The target is a bacterial transcription activator effector binding domain-containing protein.

Target sequence: MRDVFSEISLTTVEKFKFARYVIISPNPEDDVMGYMERWAKNSGLLHYPGYTPRMIGWDFPFVSEEQKEQYGLRGYVAAYIIPEEFEPACGGAELGYQETDHYAKITVTDPFSNPFEKITGAYGKIYEFAKERHIIARSYKDRICMEEVFIKDGVTYMDVYVPVDNG

Starting minibinder sequence: SEPDDEQFEFLMNKILNMLYQMLRKSGPSDSEVLDFLVKMVLMMLRLYNSPRKFEKLMDKIYKILKKSGREDVYKELKKRIKEAQ

A model of the two together, with the target as the first chain:
Amino acid sequence: MRDVFSEISLTTVEKFKFARYVIISPNPEDDVMGYMERWAKNSGLLHYPGYTPRMIGWDFPFVSEEQKEQYGLRGYVAAYIIPEEFEPACGGAELGYQETDHYAKITVTDPFSNPFEKITGAYGKIYEFAKERHIIARSYKDRICMEEVFIKDGVTYMDVYVPVDNG
Amino acid sequence: SEPDDEQFEFLMNKILNMLYQMLRKSGPSDSEVLDFLVKMVLMMLRLYNSPRKFEKLMDKIYKILKKSGREDVYKELKKRIKEAQ
């Protein structure tokens, strides 16, 4: 039986350029990922020489209790990590940079089989690790937690990155 | 502490977002919702062991379950958490 959670590692992610979009909707993950896939086609990103598509995402936190309770709304951000020299042929995504930062990283196996427990549990595992190591897990506006889905040898995985400071 | 408060708020919001998602079109049974909530609340108790934080989390879960017509799930959740402590 394959373990659900990898060992947790401390890693540095170097500064990267991104193109991102946020959707607030009843199904924001599907909606914004679909939007960004279409944007990637229209922008020319998928034809940039040597580029392998790499998408990250995270919960968008600025959804009011009224929006959640009365309208069933949630928010999600999707972003492509893009080459520095890439210039999109169209608008519709916000360009920016994520500065070099330090993270605790865990990999979740088959994250969409029982995702409610697995994905939330991944953050729990990282917070537990941080307490044991006397390091501080953070989630400031400008220091985002990142979720990255990928397929390797036919198996779906999710890397979860949580920013950390020394304690 | 401030880091604990920040972490609690982030993780609580993730749990509540997952709860909202479970209660929509996907259609998990009340038993599946209950099992998820028991596991998540116990995880939060292990991480923070704070009566104030526990009360806040349970109140937000209650409001969501009540609005969806699942007050019986909330009552069973409280019972299972009490039994597990």

Every structure and outcome here is a computed view of the interface, and none is a laboratory measurement.

## Mutant 1: Glu6 and Met18

Mutating the starting binder's Glu6 to Ala and Met18 to Leu weakens predicted binding. Both sit in helix 1. Glu6 forms a salt bridge with target Arg138 and rests against Tyr140, while alanine holds neither. Leu18 still meets target Phe116 but loses methionine's contact with Ile119. Either loss could matter, and the starting design remains the incumbent.

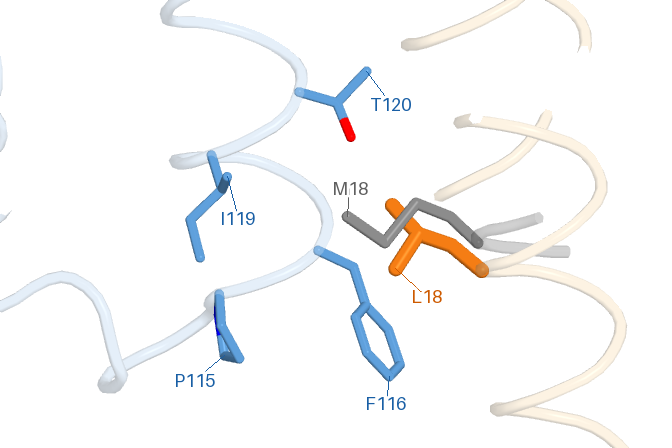
Met18 to Leu, with the old side chain in gray, the new in orange, and target residues including Phe116 and Ile119 in blue. Here and below, any dashes link polar atoms that lie close in one sampled model; some don't hold up in repeat predictions, and the text doesn't count them.

## Mutant 2: Leu11 and Tyr20

Changing Leu11 to Lys and Tyr20 to Phe seems to hurt modelled binding severely. In the incumbent, these helix 1 residues lie against target Tyr127 and Lys68, respectively. The mutant cannot be placed reliably on the target, so its contacts offer no explanation. A charge where leucine meets an aromatic ring is plausibly costly, but neither mutation is tested alone, and both are dropped.

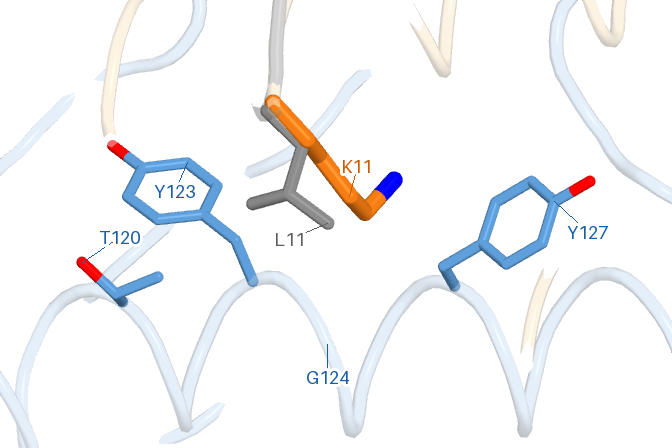
Leu11 to Lys, shown with target Tyr123 and Tyr127.

## Mutant 3: Gln7 and Leu11

The predicted outcome of Gln7 to Val with Leu11 to Asn is a large loss against the incumbent. Val7 keeps contact with target Tyr127 and adds Ile136, but cannot make glutamine's hydrogen bond to the Ala137 backbone. Polar Asn11 only grazes target Tyr123 and Tyr127. New contacts from binder Pro3, Glu6 and Phe10 apparently fail to compensate.

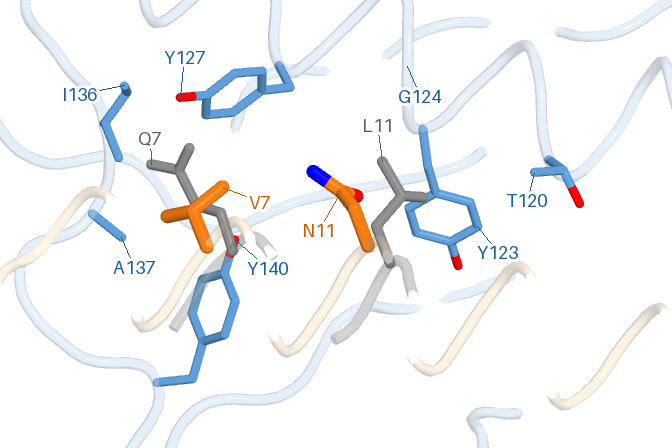
Gln7 to Val and Leu11 to Asn, with target Tyr127, Ile136 and Ala137.

## Mutant 4: Met40 and Lys67

The variant with Met40 to Gln and Lys67 to Ala shows improved predicted binding. In helix 2, Met40 leans on target Glu117 and Thr120, whereas Gln40 hydrogen-bonds to Thr120, so an amide may suit this polar spot better. Binder Met18 also gains contact with that threonine. In helix 3, Ala67 gives up only faint contacts with target Glu69 and Gln70. The credit cannot be divided, and both mutations enter the new incumbent.

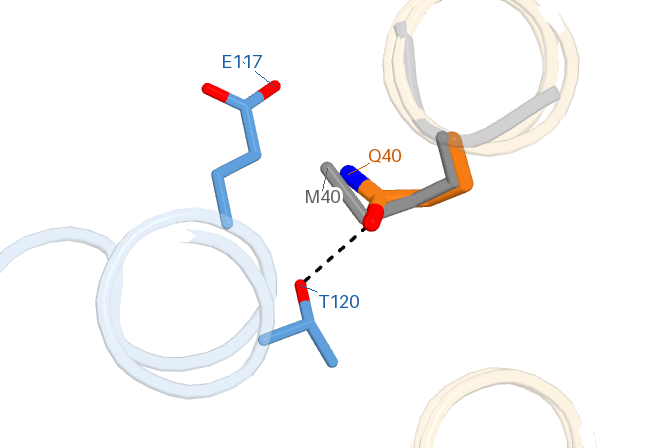
Met40 to Gln beside target Glu117 and Thr120.

## Mutant 5: Phe10 and Leu11

For Phe10 to Ser with Leu11 to Ser, the computed binding call is a large loss. The incumbent's Phe10 nestles among target Tyr123, Ser139, Tyr140 and Cys145. Ser10 keeps only Tyr140 of these, though it hydrogen-bonds to target Tyr127, which Ser11 still touches. Binder Glu6 also loses its salt bridge. The small polar side chains probably bury too little surface, and the incumbent stands.

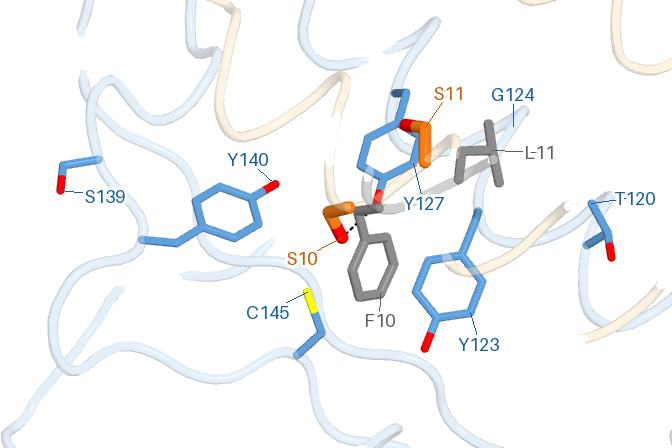
Phe10 to Ser and Leu11 to Ser, with target Tyr123, Tyr127, Tyr140 and Cys145.

## Mutant 6: Glu6 and Tyr20

Glu6 to Lys with Tyr20 to Phe greatly weakens predicted binding. Lys6 lies against target Tyr140, without glutamate's salt bridge to Arg138 or hydrogen bond to the Ser139 backbone. Binder Gln7 also loses its bond to target Ala137. Since Phe20 preserves the contacts with target Lys68 and Glu69, the charge reversal is the likelier cause, though this pair cannot prove it.

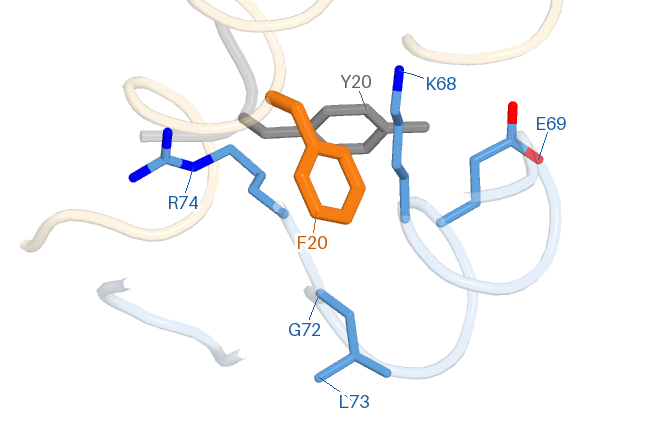
Tyr20 to Phe near target Lys68, Glu69 and Arg74.

## Mutant 7: Tyr48

The Tyr48 to Phe change seems to help modelled binding. This helix 2 tyrosine only brushes target Tyr127, while phenylalanine settles against it. Removing the hydroxyl may let the ring fit more closely without burying a polar group. Elsewhere, binder Glu6 gains a hydrogen bond to the backbone of target Tyr140, and binder Arg24 loses one to target Pro26. Phe48 joins the incumbent.

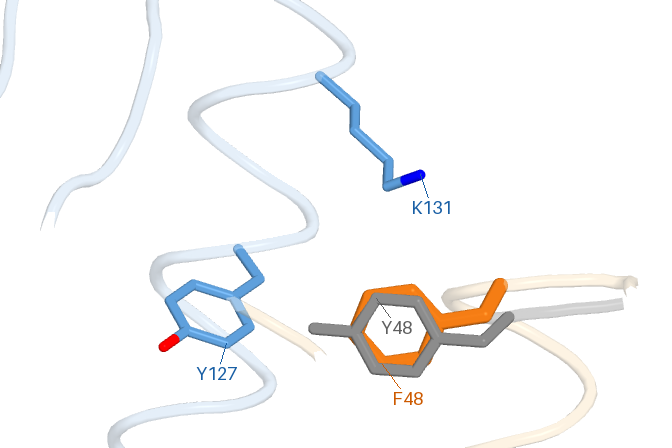
Tyr48 to Phe beside target Tyr127 and Lys131.

## Mutant 8: Pro3 and Lys25

The predicted outcome of Pro3 to Ala with Lys25 to Ser is essentially no change. Early in helix 1, Ala3 retains just a trace of proline's contact with target Ile136, suggesting that this contact contributes little. Loop position 25 has no lasting contact as either lysine or serine. Neither mutation is carried forward.

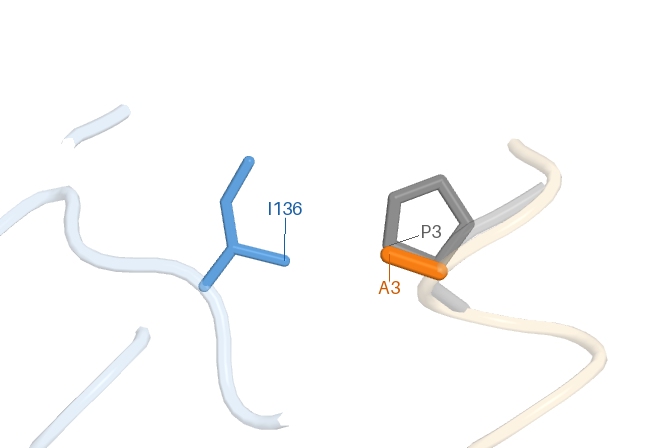
Pro3 to Ala next to target Ile136.

## Mutant 9: Tyr20 and Arg24

The variant with Tyr20 to Arg and Arg24 to Tyr, both in helix 1, shows improved computed binding. Arg20 keeps target Lys68 and trades Glu69 for Arg74. Tyr24 lies against target Pro26 and Asn27, whereas arginine met Gly72, and proline is often a good partner for an aromatic ring. Binder Asn17 gains a hydrogen bond to target Asp59, although binder Met18 leaves target Phe116 and Ile119. The benefit may therefore reflect a wider adjustment, and the pair joins the incumbent.

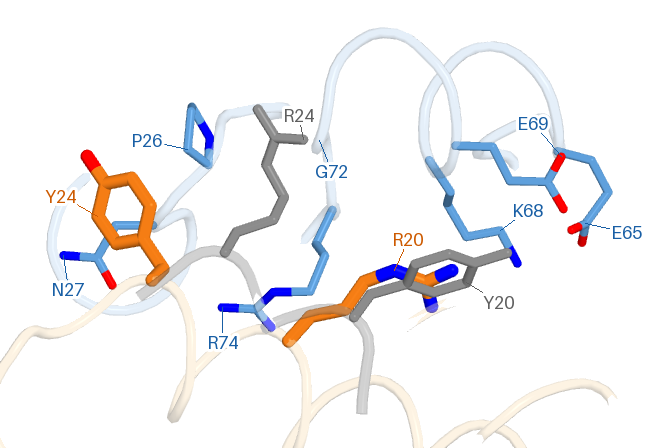
Tyr20 to Arg and Arg24 to Tyr, with target Pro26, Asn27, Lys68 and Arg74.

## Mutant 10: Lys39

The predicted binding call for Lys39 to Ala is a loss. From helix 2, lysine lies along target Glu117 and pairs with its charge, while alanine scarcely reaches it. The salt bridge between binder Glu6 and target Arg138 disappears too, so part of the cost may be indirect. Lys39 stays.

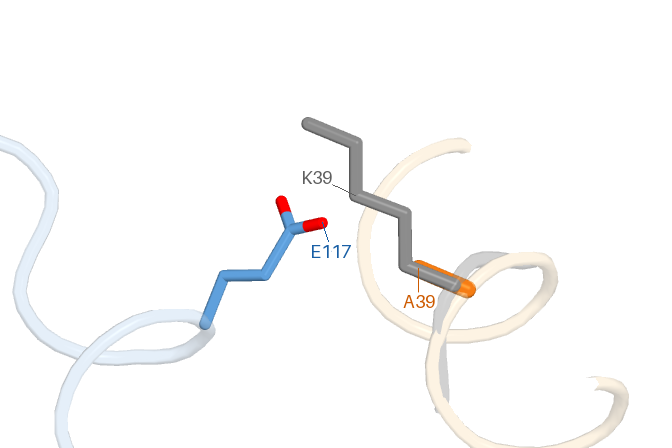
Lys39 to Ala beside target Glu117.

## Mutant 11: Lys14 and Tyr24

Lys14 to His with Tyr24 to Ile sharply weakens modelled binding. Midway along helix 1, Lys14 forms salt bridges with target Asp59 and Glu147. Histidine, shorter and mostly neutral, loses these despite hydrogen-bonding to target Thr120 and staying against Tyr123. Ile24 lets go of target Pro26 and Asn27. Both mutations may contribute, and neither is kept.

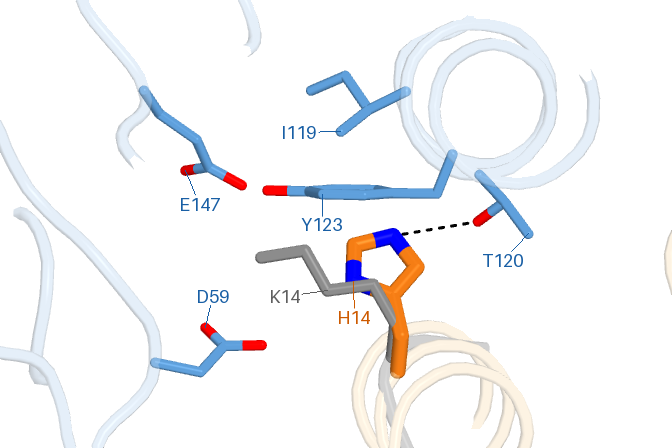
Lys14 to His among target Asp59, Thr120, Tyr123 and Glu147.

## Mutant 12: Arg20

The Arg20 to Phe change seems to hurt predicted binding. Phenylalanine still meets target Lys68 but misses Arg74, and binder Met18's return to target Phe116 and Ile119 does not rescue the mutant. A long, flexible, polar side chain may suit this charged surface better than a rigid ring. The incumbent keeps Arg20.

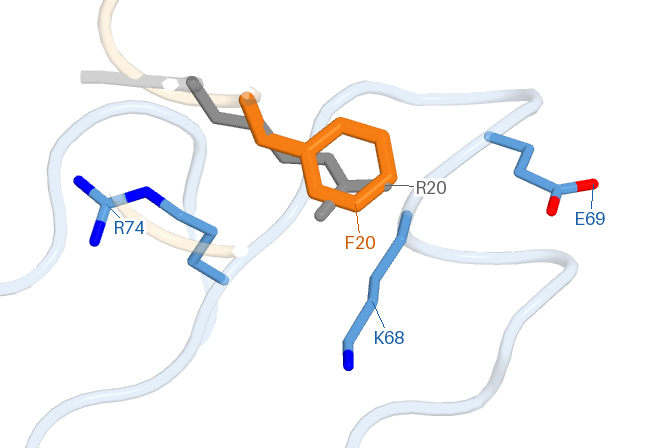
Arg20 to Phe with target Lys68, Glu69 and Arg74.

## Mutant 13: Phe10 and Lys14

The computed outcome of Phe10 to Ile with Lys14 to Asn is a large loss. Ile10 touches target Tyr140 in place of Tyr123, Ser139 and Cys145, hinting that hydrophobicity alone cannot replace the ring. Asn14 makes no salt bridges and only skims target Asp59, Thr120 and Tyr123. Binder Glu6 also parts from target Arg138. The incumbent is unchanged.

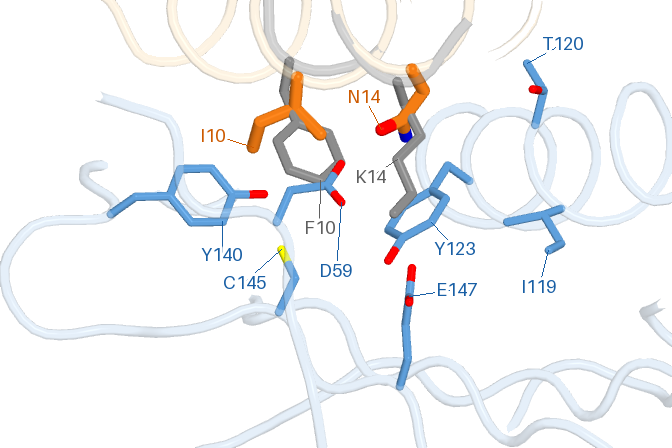
Lys14 to Asn and Phe10 to Ile, with target Asp59, Tyr123, Tyr140, Cys145 and Glu147.

## Mutant 14: Lys14

The Lys14 to Thr variant shows greatly reduced predicted binding. Threonine forfeits the salt bridges to target Asp59 and Glu147 and makes only glancing contact with Asp59, Thr120 and Tyr123. This mutant isolates position 14, so replacing its lysine is enough for a large loss. Histidine, asparagine and threonine all lack lysine's reach and dependable positive charge, which probably explains the preference.

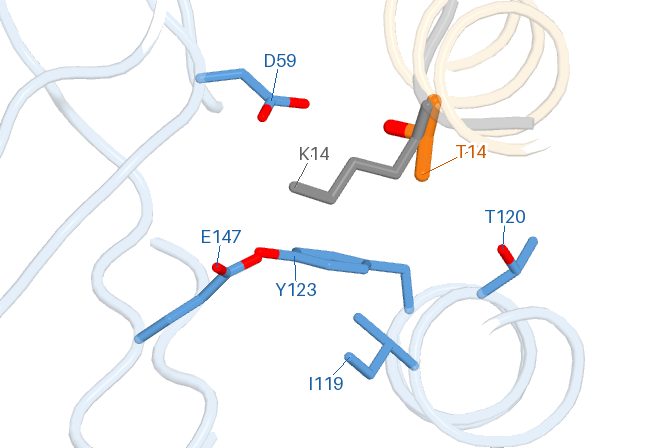
Lys14 to Thr among target Asp59, Thr120, Tyr123 and Glu147.

## Mutant 15: Glu6 and Leu11

For Glu6 to Ser with Leu11 to Val, the modelled binding call is a large loss. Ser6 loses the salt bridge to target Arg138 and the hydrogen bond to the Ser139 backbone, and hardly reaches Tyr140. Val11 is still hydrophobic but no longer holds target Tyr127, perhaps because of its shorter, branched shape. Binder Gln7 also loses its bond to target Ala137. Neither mutation is kept.

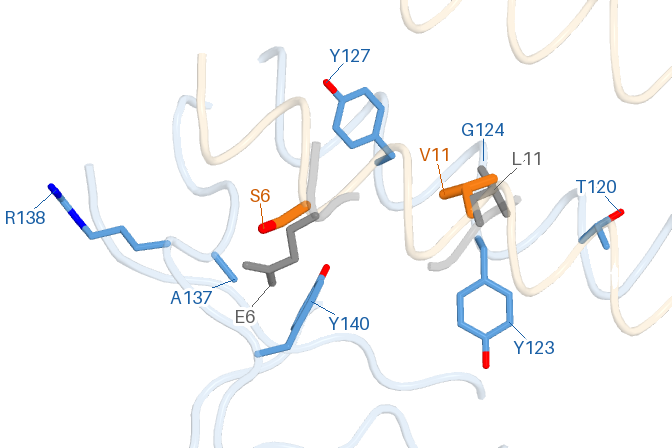
Glu6 to Ser and Leu11 to Val, with target Tyr127, Ala137, Arg138 and Tyr140.

## The resulting design

The best design is mutant 9, which carries Tyr20 to Arg, Arg24 to Tyr, Met40 to Gln, Tyr48 to Phe and Lys67 to Ala. It is predicted to bind far better than the starting design, with a confidently modelled interface.

Final sequence: SEPDDEQFEFLMNKILNMLRQMLYKSGPSDSEVLDFLVKQVLMMLRLFNSPRKFEKLMDKIYKILKASGREDVYKELKKRIKEAQ

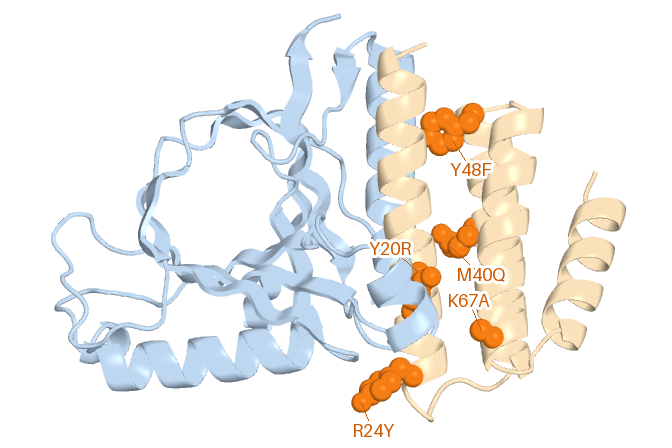
The final complex, with the target in pale blue, the binder in pale orange and the mutated side chains as orange spheres.

## What this target wants

On binder helix 1, the predictions favor a long, positive side chain at position 14, where lysine reaches target Asp59 and Glu147. They also favor acidic Glu6 opposite target Arg138, the amide of Gln7 at the backbone of target Ala137, aromatic Phe10 against target Tyr123 and Cys145, and hydrophobic Leu11 on target Tyr127, although this evidence comes from paired mutations. Further along, they prefer flexible Arg20 by target Lys68 and Arg74, together with aromatic Tyr24 on target Pro26.

On helix 2, they favor positive Lys39 at target Glu117, nonpolar Phe48 on target Tyr127 and, less certainly, a Gln40 hydrogen bond to target Thr120.

The changes to avoid, by these predictions, are shortening and neutralizing binder Lys14 or Lys39, removing or reversing the charge of Glu6, putting smaller or polar residues at positions 10 and 11, and placing phenylalanine at position 20.